# Fitting a minibinder to a RelE/ParE family toxin

The surface covered by the binder in this study was mostly helical, with the end of a strand on one side and a short loop on the other. It belongs to the target, a type II toxin-antitoxin system RelE/ParE family toxin from Capnocytophaga.

Target sequence: MHKQIIWAPKAELEYLSTLDFWIEHNKSSTYSQKIITEVEAAEKRIIQFPFSNPVVYQTSQKEIRRVIILYNFSLFYEIFPDRIEIVFFFDNRDNPEKLIF

Starting sequence of the 84-residue minibinder: QSFAEVVRAYLDNLEALEAALDDDDDDDDDDAEKRQVIRMMKKLFRRVLRLFPERRVSFEEMRRLFIIVFRIFRSFSRRRRRRQ

The two are predicted to dock like this:
């Protein structure tokens, strides 16, 4: 069975805002292009091996896993029978209190 | 008329530009760089389109995201300064 990846709106907002931030900060698109490439690679690995990344948040109803990208960013995702949902894209140096599962 | 229709039109234009580059007999580094930028921009506009049905993103947030993606597009499309 093939799973598809769907991004939660909050995760999309953070991802696009991060790309824009690094372009403006660096006055160059090079780092943001690399982020895009690495996110795509991570999405493929998540589809192929969805249970291989560590669980970082768990309740009786919810299990969130994390993959780290470029040392500095994290994708947080949840596995459903028919899809994988990216629930956060996060800069690891930002305030962790923003992570609300 | 809607922002979703505007974003869709930009995607259609990017697909046409990509097809025109694929038909080009001239295979150079400038064409390869343009194709990569077009592919990245298509991905970013598709992300914006996925937000329109969600209703969890306000009209102003969608408009802000469109502006962000457009600024990214301009940055990816800039000529290299050392070759000016």
């Amino acid at each position: 069975m093939h799973k598809q990846i769907i991004w939660a709106p909050k995760a999309e907002l953070e991802y696009l805002s991060t790309l824009d931030f690094w372009i403006e900060h660096n006055k160059s698109s090079t780092y943001s292009q690399k982020i895009i490439t690495e996110v795509e690679a991570a999405e493929k690995r998540i589809i192929q091996f969805p249970f291989s990344n560590p669980v970082v948040y768990q309740t009786s109803q919810k299990e969130i896993r994390r993959v780290i990208i470029l040392y500095n960013f994290s994708l947080f995702y949840e596995i459903f029978p028919d899809r994988i949902e990216i629930v956060f894209f996060f800069d690891n140096r930002d305030n962790p209190e923003k992570l609300i599962f | 008329q809607s922002f979703a229709e505007v974003v869709r039109a930009y995607l259609d234009n990017l697909e046409a530009l990509e097809a025109a580059l694929d038909d080009d007999d001239d295979d150079d580094d400038d064409d390869a760089e343009k194709r990569q930028v077009i592919r990245m921009m298509k991905k970013l506009f598709r992300r914006v389109l996925r937000l329109f049905p969600e209703r969890r993103v306000s009209f102003e947030e969608m408009r802000r995201l469109f502006i962000i993606v457009f600024r990214i597009f301009r940055s990816f499309s800039r000529r290299r300064r050392r070759r000016q």

Every structure and binding effect described here came from computation, and none from measurement. Each mutant carried one or more swaps in the binder and was compared with the template, the best design up to that point. The first template was the starting design, which could not be placed reliably on the target.

## 1. M40A

It would seem from the prediction that M40A lowered affinity for the target. The swap cut a long, flexible side chain in the binder's second helix down to a methyl group. Neither version docked convincingly, so no contact could explain the difference. Methionine stayed.

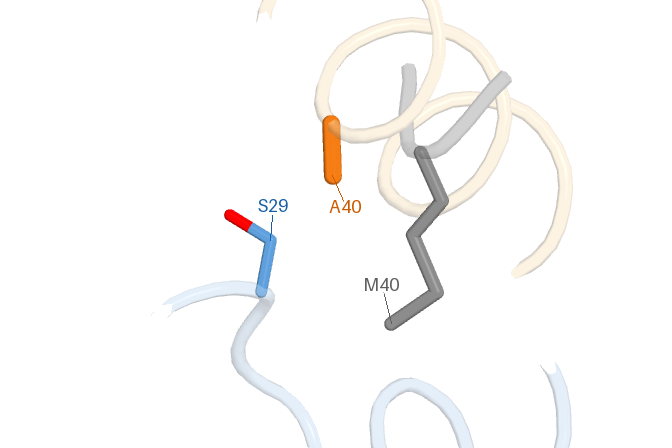
M40A near target S29, with the binders superimposed; close-ups show the old side chain in gray, the new one in orange and target residues in blue. Each close-up shows one of several predicted models, with close polar atoms joined by dashes; the discussion ignores those that don't recur across predictions.

## 2. R47E

R47E in the binder was expected to lower affinity. It turned a positive charge on the second helix into a negative one. The binder's position was uncertain before and after, leaving any electrostatic explanation a guess, and arginine was retained.

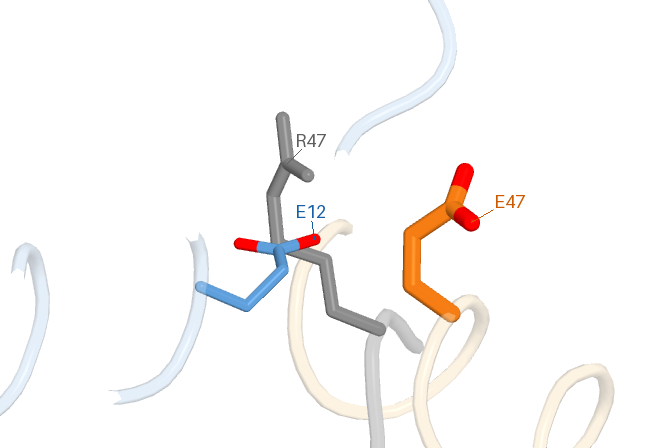
R47E near target E12, with the binders superimposed.

## 3. R55H

Should the binder carry R55H, the prediction ran, its affinity would rise. The binder now had a definable position on the target, although H55, in the loop after the second helix, made no lasting contact there. Any benefit was probably indirect, perhaps through the loop's shape or charge. This mutant became the template.

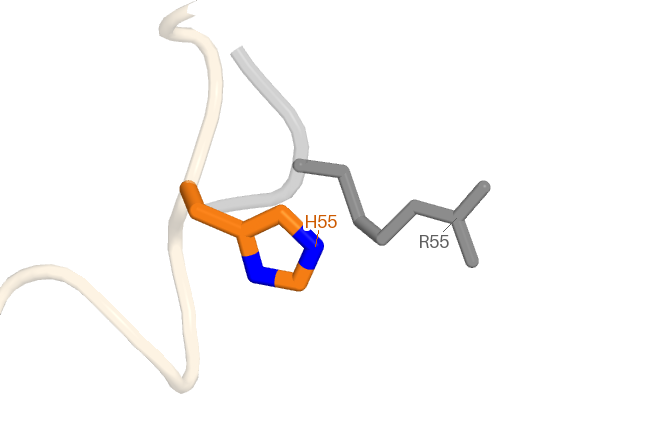
R55H, with no target residue near enough to draw.

## 4. I72M

Predicted affinity after I72M stood below that of the template. In the third helix, I72 had rested against target L19 and I23, whereas methionine only grazed I23. Binder F76 also lost touch with target Q33. In this template, the branched isoleucine may have supported the local packing better, and it was kept.

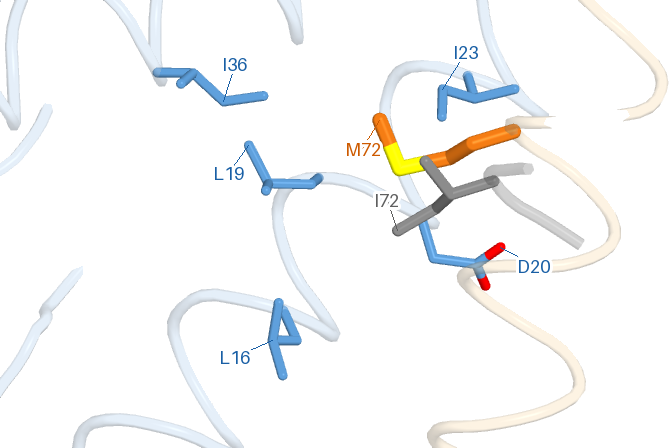
I72M among target L16, L19, D20, I23 and I36.

## 5. M40L and R47K

It would seem that M40L with R47K left predicted affinity far lower. Binder M40 had lain against target Q33 and I36. Binder R47 had packed against target W7, E12 and Y15 while forming salt bridges to E12 and E43. The mutant had no dependable placement.

Both swaps look conservative, but leucine branches where methionine does not, and lysine lacks arginine's flat, hydrogen-bonding guanidinium group. Either could have been responsible, and both were dropped.

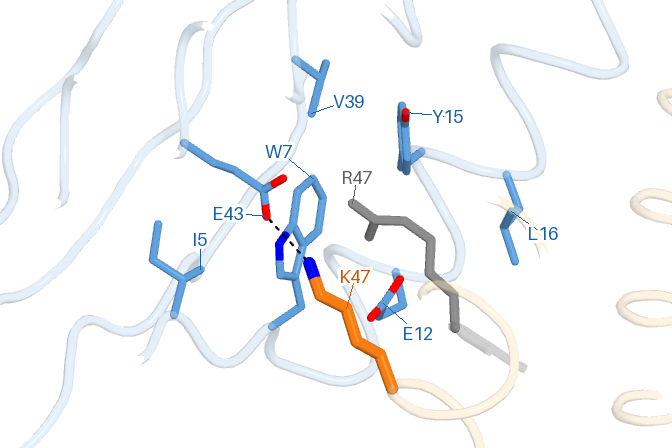
R47K with target W7, E12, Y15 and E43 nearby.

## 6. V6K

V6K in the binder was expected to reduce affinity. Neither residue at this first-helix position kept contact with the target, yet binder L44 came away from target L19. Lysine may have disturbed the binder's own helix packing, though the contacts did not establish that. The template was unchanged.

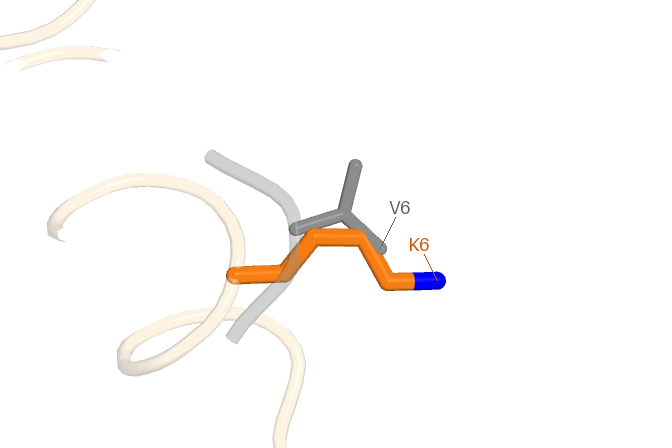
V6K, with no target residue within drawing range.

## 7. L51I and R56Y

With L51I and R56Y in the binder, affinity was predicted to fall steeply. L51, in the second helix, had packed against target P9 and E12, and loop residue R56 had also leaned on P9. Afterward the binder could not be docked with confidence. A differently branched side chain or a bulky ring might have spoiled the fit around the proline, but the two effects could not be separated. Neither swap was kept.

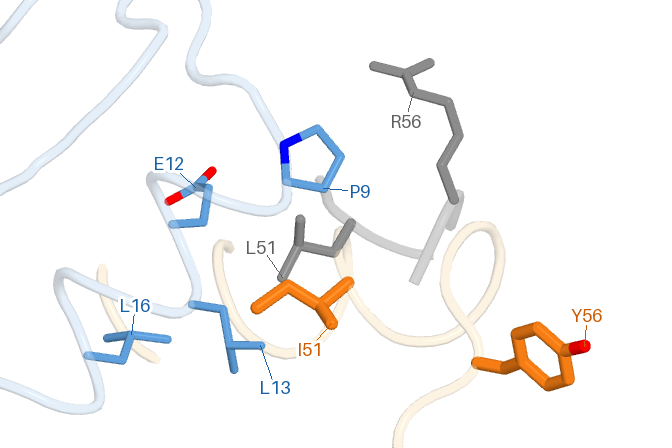
L51I and R56Y beside target P9, E12, L13 and L16.

## 8. R47Y and I68E

Computed affinity after R47Y and I68E stood far below the template's, and no reliable arrangement of the complex remained. Tyrosine could not reproduce R47's salt bridges to target E12 and E43. In the third helix, I68 had covered target L16, S17 and D20, so glutamate there would have put a negative charge beside a leucine and an aspartate. Either change was a plausible cause, and both were discarded.

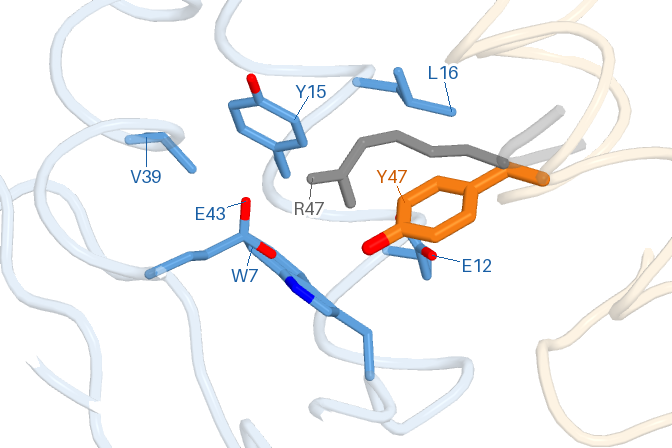
R47Y near target W7, E12, Y15 and E43, with the mutant overlaid on the template.

## 9. K43E and R47P

It would seem that K43E with R47P cut predicted affinity sharply. Binder K43 had formed a salt bridge with target E40, which a glutamate would tend to repel. Proline removed R47's charge and could also have kinked the second helix. The model no longer found a convincing position for the binder, and the pair was rejected without the blame falling on one swap.

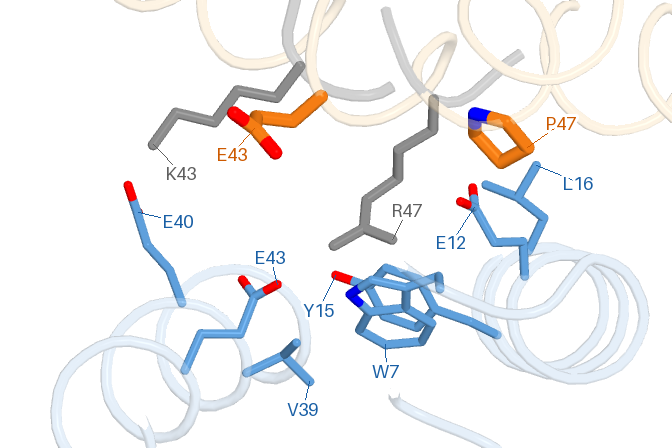
K43E and R47P facing target W7, E12, Y15, E40 and E43.

## 10. Q1M and S75F

Q1M and S75F together were expected to raise affinity. The binder's first residue had no persistent target contact in either form. In the third helix, S75 had touched only target I23, while phenylalanine also reached K27 and S28 in the target's loop. Binder M40 gained target S29, though binder L65 left target L16 and binder F76 left target Q33.

The ring's wider coverage offered a plausible explanation, but S75F was never tried alone. Both swaps entered the template.

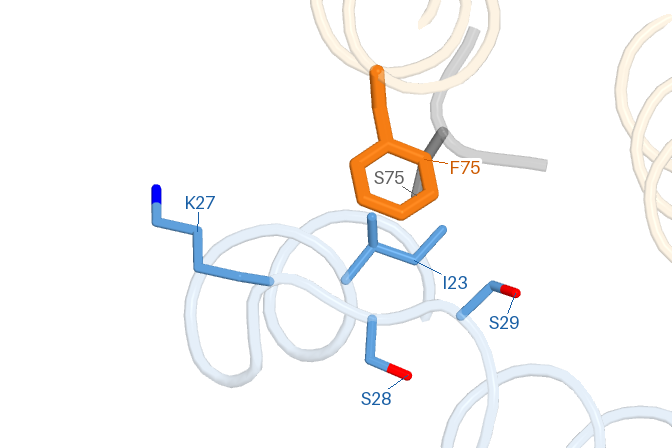
S75F beside target I23, K27, S28 and S29.

## 11. I68A

Should the binder carry I68A, its affinity was predicted to drop greatly. Alanine removed most of the side chain that had spanned target L16, S17 and D20, and the docking became uncertain. Since no charge was introduced, the result suggested that the bulk of I68 itself mattered. Isoleucine stayed.

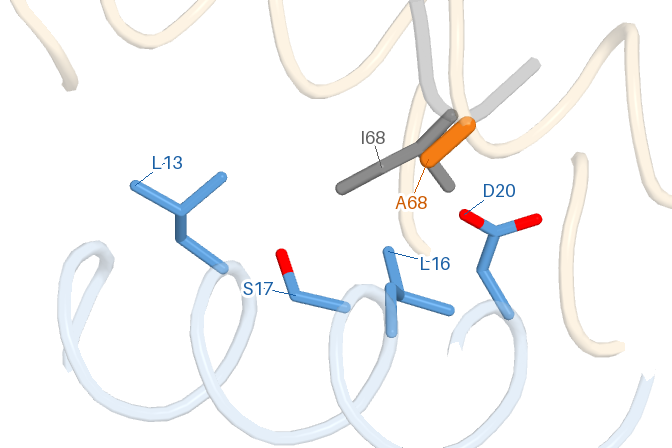
I68A opposite target L13, L16, S17 and D20.

## 12. L44K

Modelled affinity after L44K stood far beneath that of the template. Binder L44, in the second helix, had met target L16 in a leucine-to-leucine contact. With lysine, the binder had no trustworthy placement, probably because burying a charged group in such oily surroundings is costly. Leucine was retained.

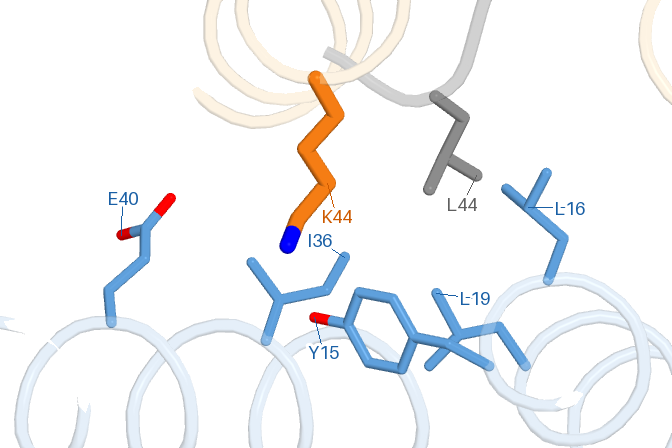
L44K near target Y15, L16, L19 and I36, with the mutant overlaid on the template.

## 13. V57L

It would seem that V57L left predicted affinity higher. Valine in the binder's loop had only brushed target P9, while leucine, longer by one carbon, packed against it. Binder M40 also picked up target S32. The extra reach probably closed a gap beside the nonpolar proline ring, and this mutant became the template.

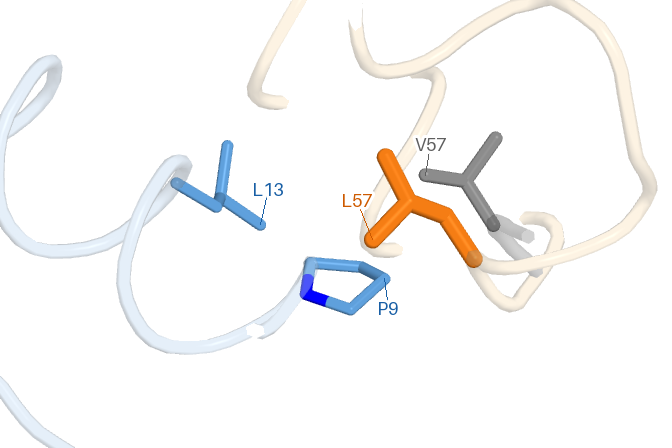
V57L next to target P9 and L13.

## 14. M40T

M40T in the binder was expected to weaken affinity. Methionine had stretched across target S29, S32, Q33 and I36, and threonine held on to Q33 alone. Binder F75 gained target S29, apparently without making up the loss. A short, polar side chain seemed unable to cover this patch, so M40 stayed.

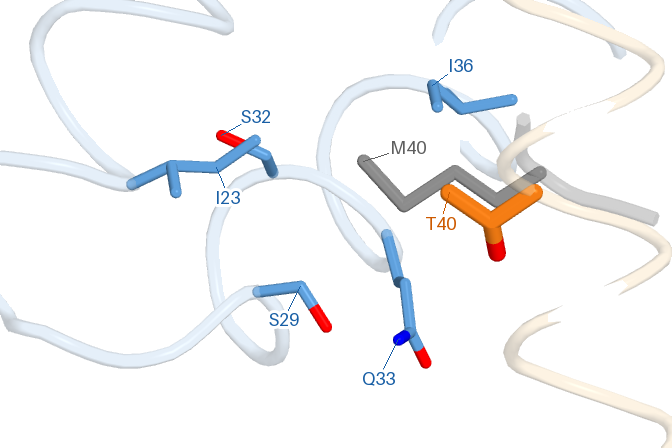
M40T among target I23, S29, S32, Q33 and I36.

## 15. R71F

With R71F in the binder, the computation had affinity falling heavily. R71, in the third helix, had packed against target D20 and formed a salt bridge with it. Phenylalanine lay against target Y15, I36 and E40 instead, with the whole binder docked differently. Those new contacts thus belonged to another arrangement, and the lost charge pair may have helped hold the original one. The swap was dropped.

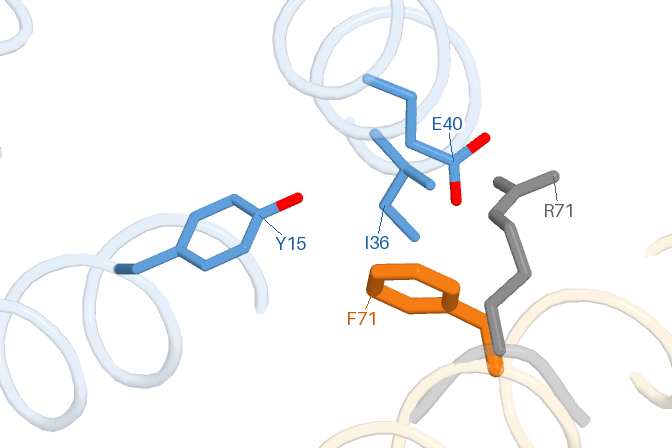
R71F with target Y15, I36 and E40, the two binders superimposed.

## 16. F76L

Predicted affinity after F76L stood far below the template's. The third-helix phenylalanine had reached target I23 and S29, whereas leucine made no consistent contact. Binder L44 gained target L16 and L19, but binder R56 and L57 both lost target P9. Removing the ring may have let the binder shift, loosening the opposite end of the interface. F76 was kept.

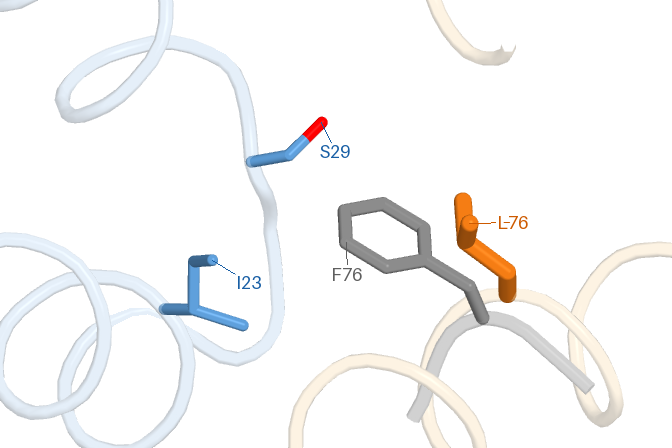
F76L near target I23 and S29.

## 17. M40E

It would seem that M40E greatly reduced predicted affinity. The methionine that had covered target S29, S32, Q33 and I36 gave way to a carboxylate, and the binder's position became unresolved. Glutamate has some of methionine's length, but its charge was probably unwelcome beside target I36 and near the target's own E40. The template stood.

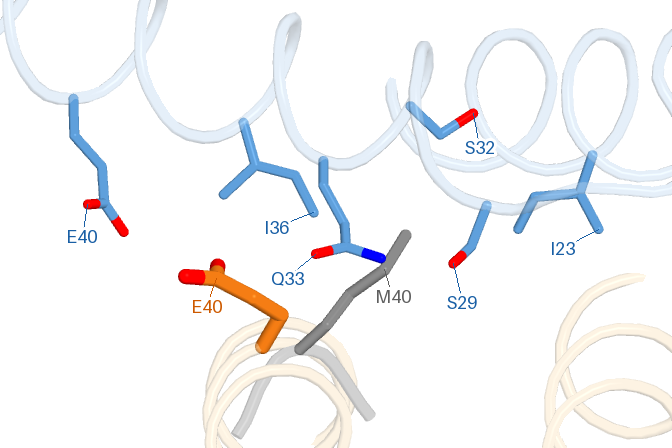
M40E amid target I23, S29, S32, Q33, I36 and E40.

## 18. I72M

I72M in this template was expected to raise affinity. Isoleucine had by now been packing against target D20, and methionine only just touched target L16. Binder R74 gained a salt bridge to target E24, and binder F75 gained target S29. Meanwhile, binder M40, F75 and F76 lost target S32, K27 and S29, respectively.

The same swap had lowered predicted affinity in mutant 4, before Q1M, S75F and V57L were present. Methionine made little direct contact either time, so its effect probably depended on how its neighbours settled. This mutant became the template.

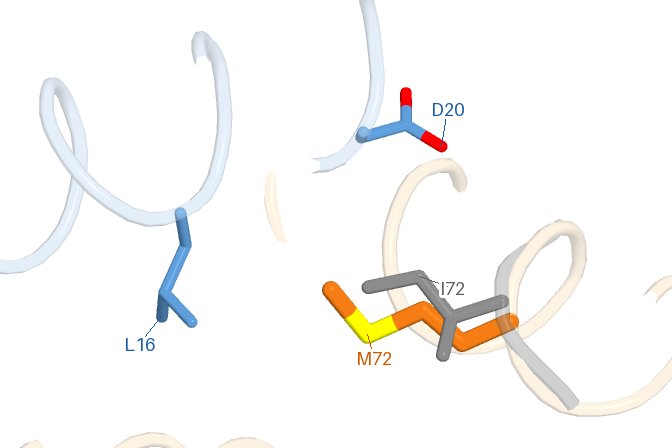
I72M beside target L16 and D20.

## 19. I68A

Should this template carry I68A, the prediction ran, its affinity would fall sharply. Alanine kept target D20 but gave up L16 and S17. Binder L44 gained target L19 and I36, and binder M72 gained target I23. However, binder R50 lost its salt bridge to target E12, and binder R56 and R71 left target P9 and E24, respectively. As in mutant 11, alanine seemed too small for this central position, and it was rejected.

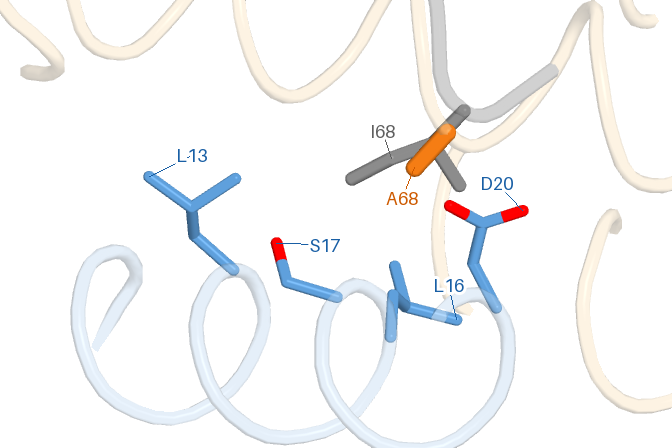
I68A with target L13, L16, S17 and D20.

## The final design and what the target wants

The best design overall was mutant 18, carrying Q1M, R55H, V57L, I72M and S75F. Its predicted affinity was far above that of the start, and its interface was modelled with confidence.

Final sequence: MSFAEVVRAYLDNLEALEAALDDDDDDDDDDAEKRQVIRMMKKLFRRVLRLFPEHRLSFEEMRRLFIIVFRMFRFFSRRRRRRQ

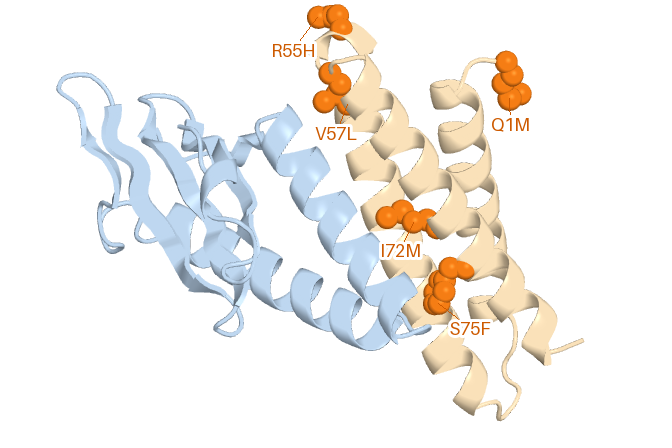
The final complex, with the target in pale blue, the binder in pale orange and side chains that differ from the start as orange spheres.

The predictions favored a nonpolar centre on the binder's second and third helices: L44 against target L16, a full-sized I68 across target L16, S17 and D20, and a long, uncharged M40 over target I23, S29, Q33 and I36. At one end, they favored binder L51, R56 and L57 around target P9. At the other, they favored aromatic rings, with binder F75 over target I23, S28 and S29 and its neighbour F76 retained, although F76 was not among the final contacts.

Around that centre, the favored designs met the target's acids with positive side chains. Binder R47 paired with target E12 and E43 while packing against W7 and Y15, binder K43 paired with target E40, and binder R71 with target D20. Binder R50, R64 and R74 paired with target E12, E14 and E24, respectively, but were never varied, and the evidence on K43, L51, R56 and F75 came only from paired swaps.

The predictions argued against shrinking binder M40, I68 or F76, putting charge at binder positions 40 or 44, and giving up R47 or R71. They favored methionine at binder position 72 only in the later template, so a swap there needs judging in the design that will carry it.